Researcher: Which surface does this nanobody cover on its target, a DUF1508 domain-containing protein from Flavobacteriales? Here are the sequences.

Target: MGKFVISKNTNGEFKYEFLNDNEDVILEKSAYKNKAMCLKVIESIKRNAQDDSKFYRKRTTDNECYFNLKSSNGQILGTSKIFEDKATREYAIQLVKIVSPNAPIENYSKKSIKTALKTVI

Starting nanobody: QVQLVESGGGLVQAGGSLRLSCAASGFTPKYTDMAWFRRAPGKEREFVAAINLYNGFTFYTDSVKGRFTISRDHAKNTVSLQMNSLRPEDTAVYYCATLSSIKFSLYWGQGTRVTVSA

Modelled complex:
């Protein structure tokens, strides 16, 4: 149904990703100093995702669809992947709204490796 | 090729029920969500409900929770939308869609019309 994954990026900074059941990255943000900051943002996402007005629908300069999820004070909690059209963006927004409240949180290092090995078979 | 054929639309009085069906072929169900969207006159398509074909997880837009139920039929590759306690605001063309796991994009059926009279 969906999960949050916390990992360390190439710059040594932490990031979170929200993934669907097919492991597509739906929503993400990086440049956190530690794991605790990612956990705090994930909790903020779970609260703010319940309010449709916090999803800011946007387009790239190439007219592609995406969205930002923002907190009440306007801070970006996450930026979505690029979507082919409005309907697919709205589907992804509904996924975040409905799935994120109970989505598990996984750590990239140990748990991700174990899960990948298990899935191969 | 993905092919989706909707059926079951029609005219119904407010408070009534309809059951929509979507027959699907040309994709691997294991990695696919199926969804219902609707388009009311003068509006854009909006999400209604979805089901993951692998694990059966369902989710709904707020306005239909408790009234609509998405399910897989006993026959494989068929998804249904049971619509109860229908309201005039539910009047729309209802579209079945599948989510491509490769592109995260939707493939659409032709739609089935639902009209709810007051």
């Amino acid at each position: 149904m969906g999960k949050f994954v916390i990992s360390k990026n190439t710059n040594g900074e932490f990031k979170y990703e929200f993934l669907n059941d097919n492991e597509d990255v739906i929503l993400e943000k990086s440049a956190y100093k530690n794991k605790a900051m990612c956990l705090k943002v994930i909790e903020s996402i779970k609260r703010n995702a319940q309010d449709d007005s916090k999803f800011y629908r946007k387009r790239t300069t190439d007219n592609e669809c995406y969205f930002n999820l923002k907190s009440s004070n306007g801070q970006i909690l996450g930026t979505s992947k690029i979507f082919e059209d409005k309907a697919t963006r709205e589907y992804a927004i509904q996924l975040v709204k409905i799935v994120s409240p109970n989505a598990p949180i996984e750590n990239y290092s140990k748990k991700s490796i174990k899960t990948a090995l298990k899935t191969v078979i | 090729q993905v092919q989706l054929v909707e059926s079951g639309g029609g005219l119904v009085q407010a408070g009534g029920s309809l059951r929509l069906s979507c027959a699907a072929s040309g994709f691997t169900p294991k990695y696919t969500d199926m969804a219902w969207f609707r388009r009311a006159p003068g509006k854009e398509r909006e999400f209604v409900a979805a089901i993951n074909l692998y694990n059966g997880f369902t989710f709904y837009t707020d306005s239909v929770k408790g009234r609509f139920t998405i399910s897989r039929d006993h026959a494989k590759n068929t998804v249904s939308l049971q619509m109860n306690s229908l309201r005039p605001e539910d009047t729309a063309v209802y579209y079945c869609a599948t989510l491509s796991s490769i592109k995260f994009s939707l493939y659409w059926g032709q739609g089935t019309r639902v009209t709810v009279s007051a």

Modeller: It covers one face of a target helix, including A87, T88, Y91, L95 and I98, the loop leading into it from K81, and a largely polar patch around D21, N22 and D24, near M1. All structures here are modelled, and every verdict on binding is a prediction drawn from them, with nothing measured. Numbering is sequential along each chain and follows no antibody scheme.

Researcher: The first step pairs F59K in CDR2 with S105Y in CDR3. What do they replace, and with what result?

Modeller: Binder F59 lies against target Y91, Q94, L95 and I98, while S105 touches target E84. The pair is expected to hurt badly, and the variant has no reliable placement. Putting a charge on a mostly hydrophobic helix face is a plausible cause, though the tyrosine could contribute.

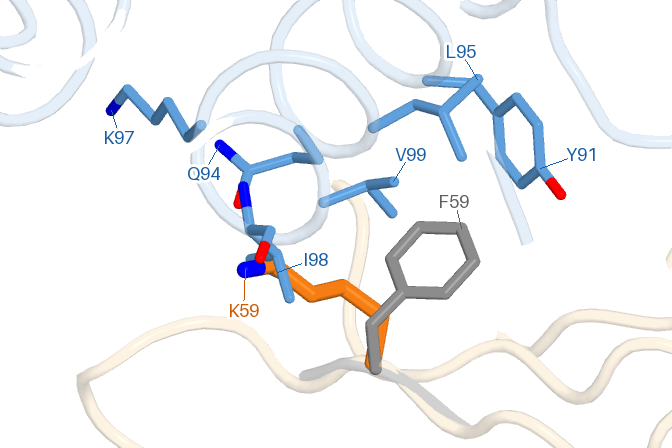
F59K laid onto the earlier pose near target Y91, L95 and I98, with the old side chain gray, the new one orange and target residues blue. Throughout, dashed lines are the polar contacts of just the one model drawn; the text goes by what most predictions agree on, which may be fewer bonds.

Researcher: What about L106N? That CDR3 leucine rests on target A87 and T88.

Modeller: It is expected to hurt. The new contacts are uncertain, but asparagine is roughly leucine's size and much more polar, so it probably makes a poorer partner for the methyl groups of those target residues.

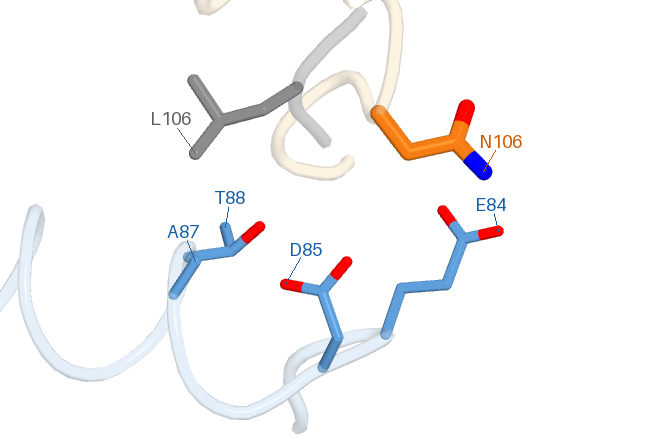
L106N superimposed on the earlier pose, beside target A87 and T88.

Researcher: Next come A50W and F59V, both in CDR2. A50 touches target Y91, which F59 also meets along the helix.

Modeller: Together they are expected to hurt, and no dependable complex emerges. Tryptophan may crowd the target tyrosine, or valine may cover too little of the helix; this step cannot separate the two.

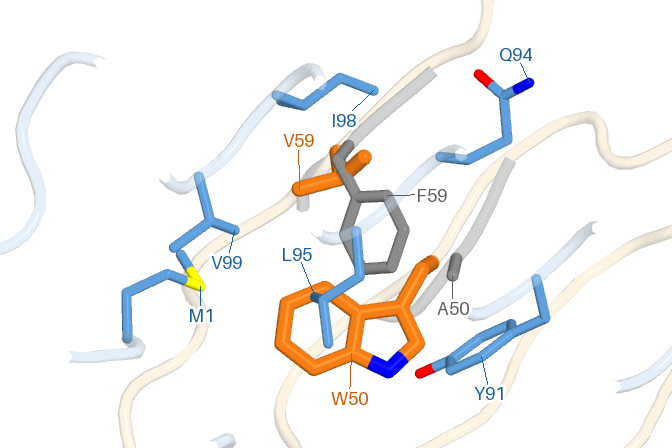
A50W and F59V with target Y91, Q94, L95 and I98.

Researcher: How do D33N and F57W fare? In CDR1, D33 sits against target Y91 and hydrogen-bonds to it, while F57 in CDR2 contacts target M1 and V99.

Modeller: This combination is expected to hurt a great deal, leaving the binding geometry unresolved. A neutral amide might accept the hydrogen bond less well, and the larger ring might not fit, but neither can be blamed alone.

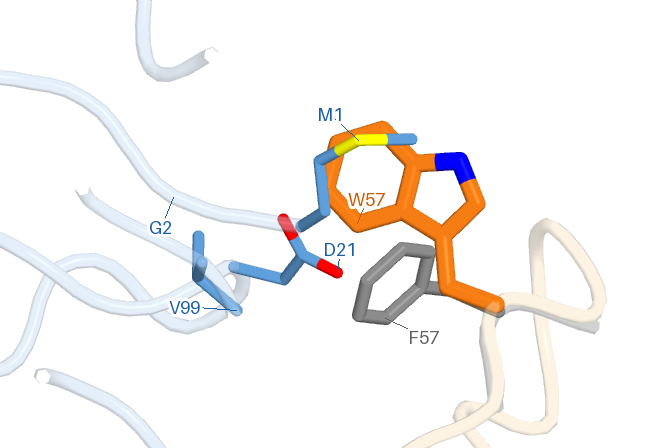
F57W placed on the earlier pose, near target M1, D21 and V99.

Researcher: And S101Y with L106T? Within CDR3, the serine touches target N22, and the leucine meets target A87 and T88.

Modeller: They are expected to hurt severely. Without a trustworthy pose, I can only suggest crowding by the tyrosine, lost nonpolar contact from the shorter threonine, or both.

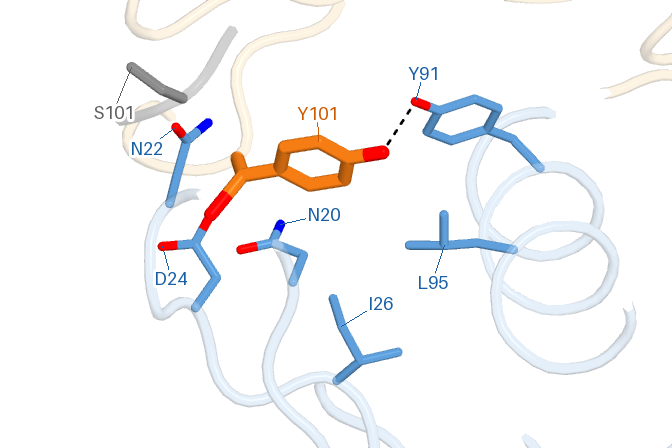
S101Y with target N20, N22 and D24.

Researcher: What does D33Y do alone, replacing the aspartate that bonds to target Y91?

Modeller: The mutation is expected to hurt greatly. Its contacts cannot be assigned, but a bulky ring probably fits poorly where a short carboxylate meets the target tyrosine.

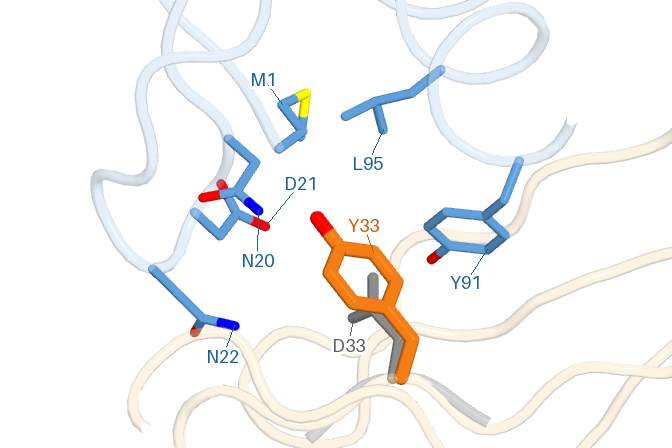
D33Y overlaid on the earlier pose, near target N22, Y91 and L95.

Researcher: Then there is F59W, at the phenylalanine lying across target Y91, Q94, L95 and I98.

Modeller: Predicted binding is about the same, so the start remains the running best. Tryptophan keeps target Y91, L95 and I98 but loses Q94, and binder Y31 loses its backbone hydrogen bond to target N22. The helix seems to accept a larger aromatic without rewarding it.

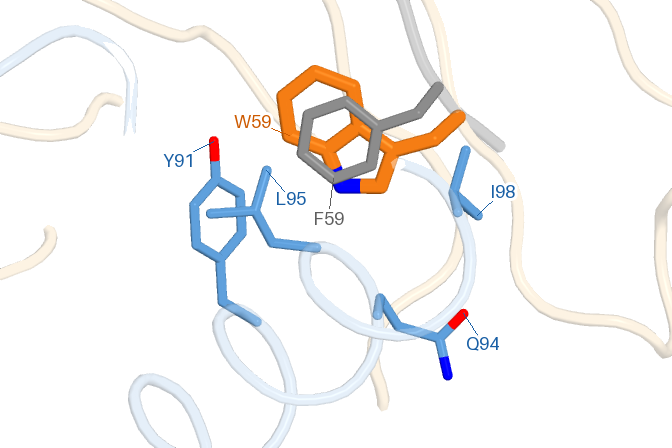
F59W against target Y91, Q94, L95 and I98.

Researcher: What happens with L106P, where the leucine contacts target A87 and T88?

Modeller: Proline there is expected to hurt, and the model settles on no clear arrangement. Like asparagine and threonine, it lacks leucine's nonpolar reach, which may be the common problem. It could also distort the backbone.

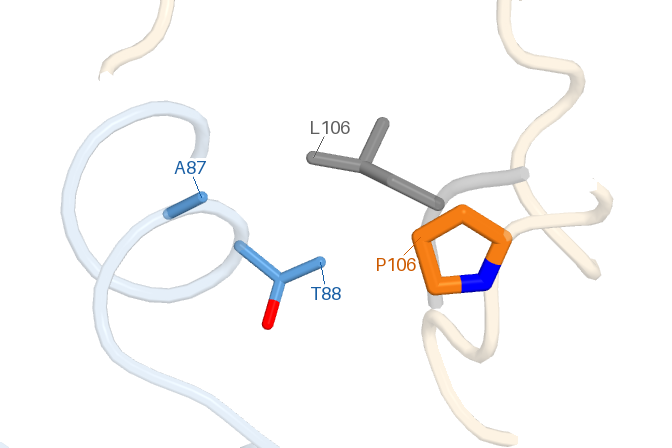
L106P beside target A87 and T88.

Researcher: How about Y31T in CDR1? The tyrosine bonds to target N22 through its backbone.

Modeller: Little change is expected, and the mutation is not kept. Threonine makes no consistent target contact, suggesting that neither the ring nor that backbone bond contributes much.

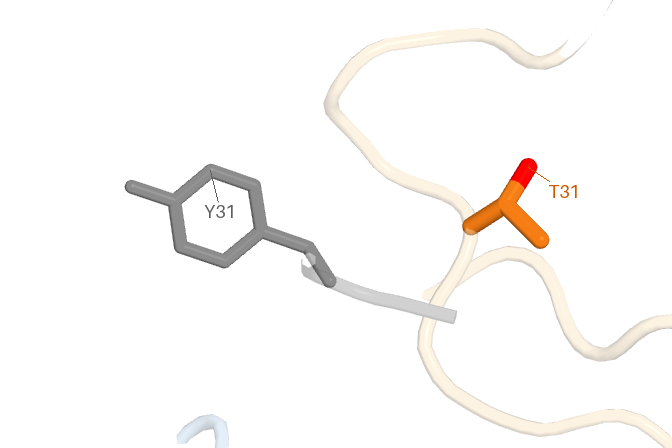
Y31T, with the old binder laid onto the new pose and no target residue close enough to draw.

Researcher: The next step is F57N, replacing the ring that touches target M1 and V99.

Modeller: It is expected to help greatly, and this variant becomes the running best. Asparagine still touches target M1 and adds a hydrogen bond to target D21. Binder T32 and N52 now bond to target N22 in place of binder Y31, although binder D33 and F37 lose packing against target Y91 and A87, respectively. Removing the bulky ring may let the binder's loops settle better against the polar patch.

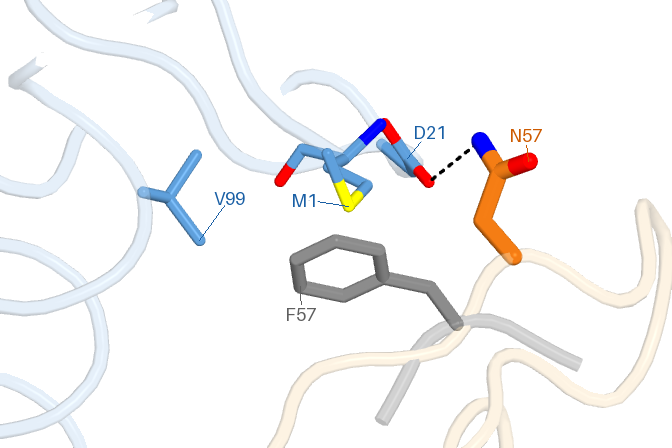
F57N with target M1, D21 and V99.

Researcher: With N57 in place, what does N55Y do? That CDR2 asparagine also hydrogen-bonds to target D21.

Modeller: This one is expected to hurt badly. Tyrosine leans on target M1 and D21 without the hydrogen bond, and binder T32 and N52 lose their bonds to target N22. Aromatic bulk here probably disrupts the surrounding polar network.

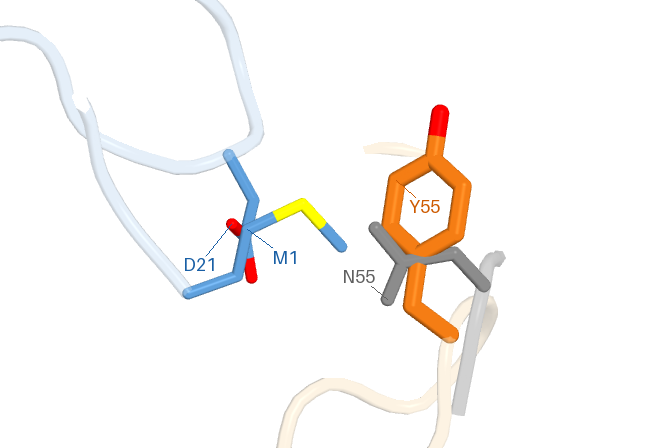
N55Y beside target M1 and D21.

Researcher: What about N57G with F59L? N57 touches target M1 and bonds to D21, and F59 now contacts target M1, Y91, L95 and I98.

Modeller: The two are expected to hurt. Glycine only grazes target M1, leucine keeps just target M1 and I98, and binder T32 lets go of target N22. Reduced coverage of the helix is a plausible cause, though this step does not isolate it.

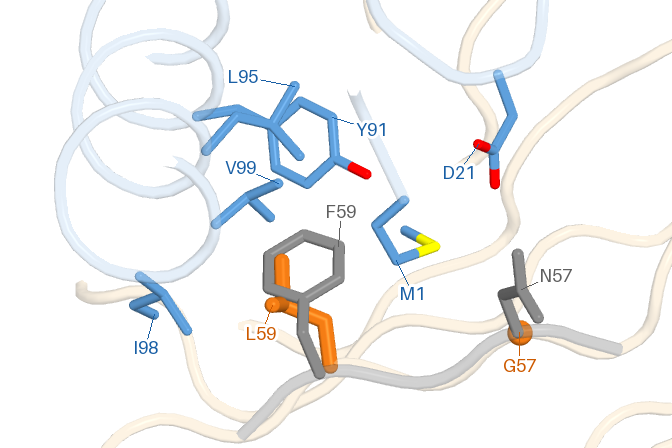
N57G and F59L with target M1, D21, Y91, L95 and I98.

Researcher: Suppose N55Y comes with K103V. N55 bonds to target D21, while K103 in CDR3 only brushes target E84.

Modeller: That is expected to hurt severely, with no credible docking arrangement. N55Y does comparable harm alone, so it could account for the result, and we learn little about the valine.

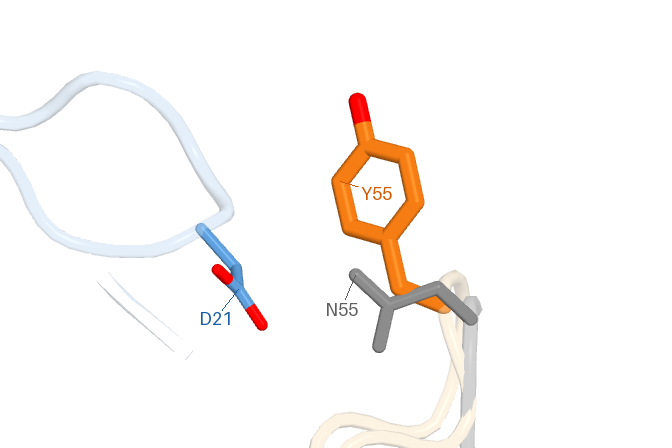
N55Y set onto the earlier pose, next to target D21.

Researcher: And L99F? This CDR3 leucine has only glancing contact with target N20 and Y91.

Modeller: Phenylalanine is expected to hurt a great deal. It reaches target T88 and Y91, but binder F104 loses its contact with T88. The new ring may compete for space with F104, disturbing a fit that matters more than the added contact.

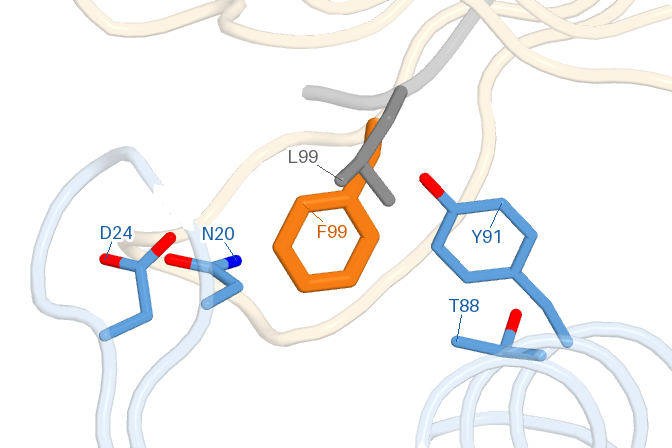
L99F among target N20, D24, T88 and Y91.

Researcher: How do N55T and S105K fare? The asparagine bonds to target D21, and the serine now just skims target E84 and T88.

Modeller: They are expected to help, and both join the running best. Threonine preserves the hydrogen bond and fits against target D21, as binder N52 now does too. Lysine forms a salt bridge with target E84. A compact hydrogen-bond donor and a positive charge both suit acidic partners, so either or both could explain the gain.

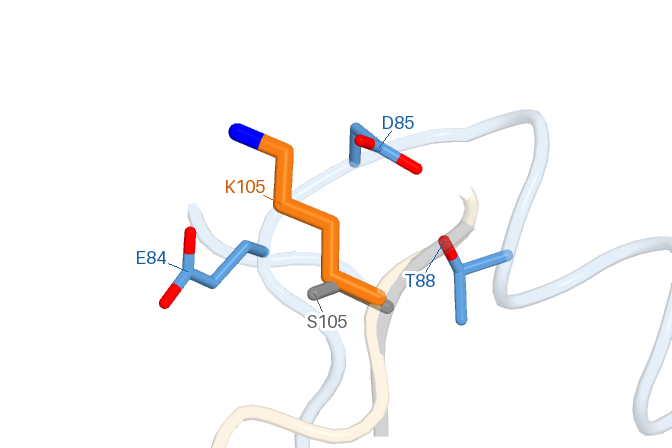
S105K with target E84, D85 and T88.

Researcher: What of F104E? That CDR3 ring sits among target D24, I26, K81, F83 and T88.

Modeller: The swap is expected to hurt. Glutamate makes a salt bridge with target K81 but gives up the ring's packing. Binder K105 loses its bridge to target E84, and binder T32 loses target N22. Contacts gained elsewhere, including a bond from binder D33 to target N22, apparently cannot make up for vacating this partly hydrophobic site.

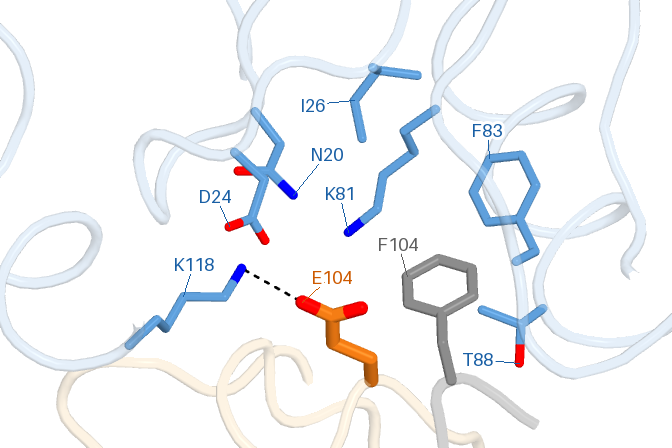
F104E with target D24, I26, K81, F83 and T88.

Researcher: Then K103P, at a lysine that now rests against target E84?

Modeller: Proline is expected to help, and it is carried forward. It touches the same target residue and nothing changes elsewhere, so the contacts do not explain the gain. It may stiffen CDR3 in a suitable shape.

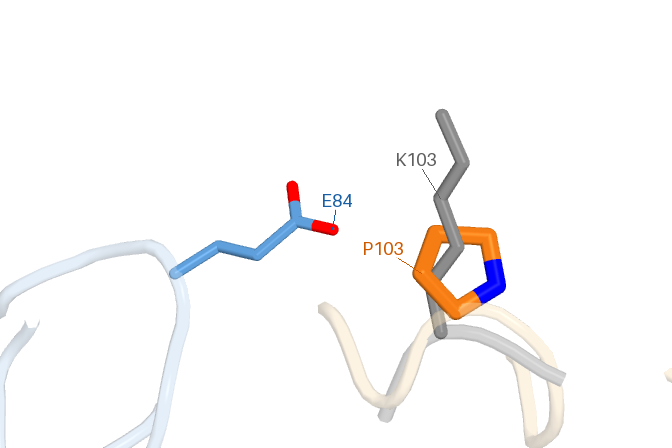
K103P beside target E84.

Researcher: What does N57G do by itself, removing the side chain that touches target M1 and bonds to D21?

Modeller: It is expected to make no real difference, so N57 stays. Glycine hardly reaches either target residue. This suggests that F57N owes more to shedding the ring than to gaining a bond. It also points to F59L as the costly half of the earlier pair, although the background differs.

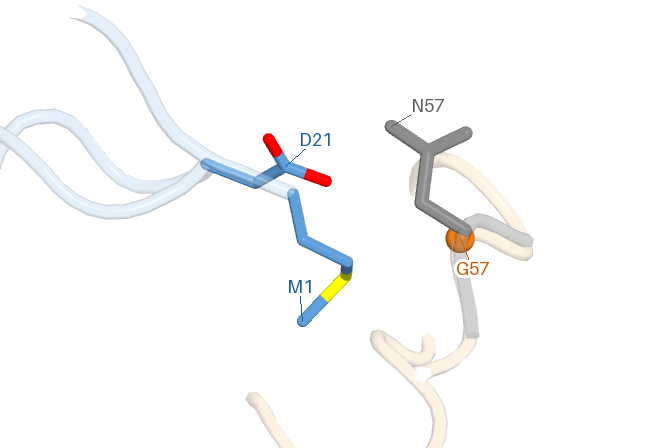
N57G near target M1 and D21.

Researcher: And N52Y in CDR2, where the asparagine lies against target M1 and D21?

Modeller: It is expected to hurt greatly. Tyrosine keeps only target D21, binder T32 loses target N22, and binder D33 loses its packing against target Y91. CDR3 picks up contacts, including a bond from S101 to target D24, without compensating. Again, a large ring probably crowds the polar patch.

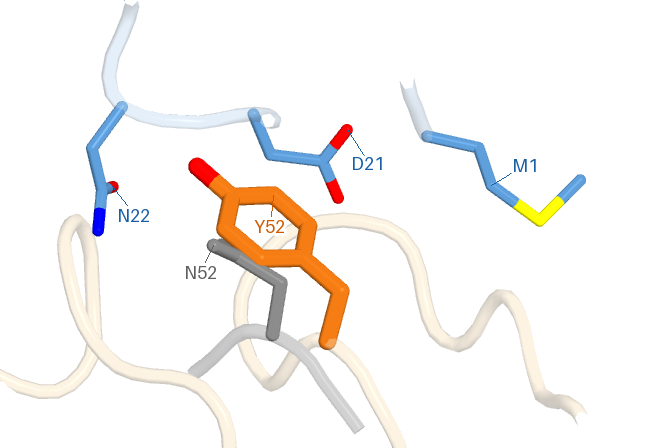
N52Y with target M1, D21 and N22.

Researcher: Which design ranks highest overall?

Modeller: The one carrying N55T, F57N, K103P and S105K. Together these mutations are expected to help greatly relative to the start, and the interface is modelled with confidence.

Final nanobody: QVQLVESGGGLVQAGGSLRLSCAASGFTPKYTDMAWFRRAPGKEREFVAAINLYTGNTFYTDSVKGRFTISRDHAKNTVSLQMNSLRPEDTAVYYCATLSSIPFKLYWGQGTRVTVSA

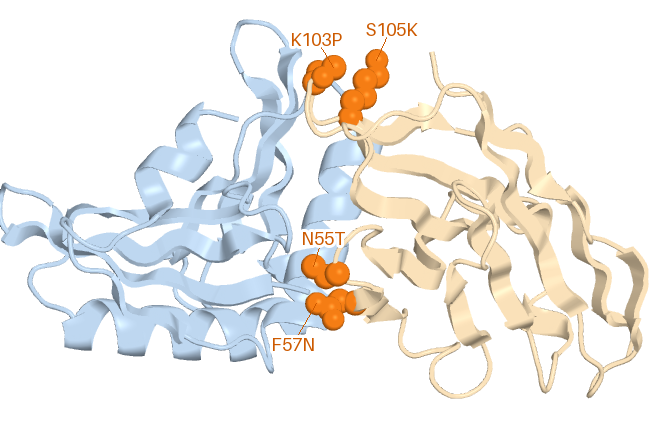
The final complex, with the target pale blue, the binder pale orange and the side chains that differ from the start as orange spheres.

Researcher: So what does this target want from a binder?

Modeller: Along the helix, the predictions favor hydrophobic cover: an aromatic at binder position 59 and leucine at 106, with the short, hydrogen-bonding D33 beside target Y91. Binder F37, F47 and A50 also surround that tyrosine, and W108 meets target A87, though none is varied alone. In CDR3 they favor phenylalanine at 104, proline at 103 and leucine over phenylalanine at 99. Around target D21 and N22, they favor compact residues at binder positions 52, 55 and 57, with glycine tolerated at 57. Binder T55 and K105, facing target D21 and E84, are supported only as a pair. The predictions argue against aromatic bulk at binder positions 33, 52, 55 and 57, and against trading the nonpolar contacts at 104 and 106 for polar ones.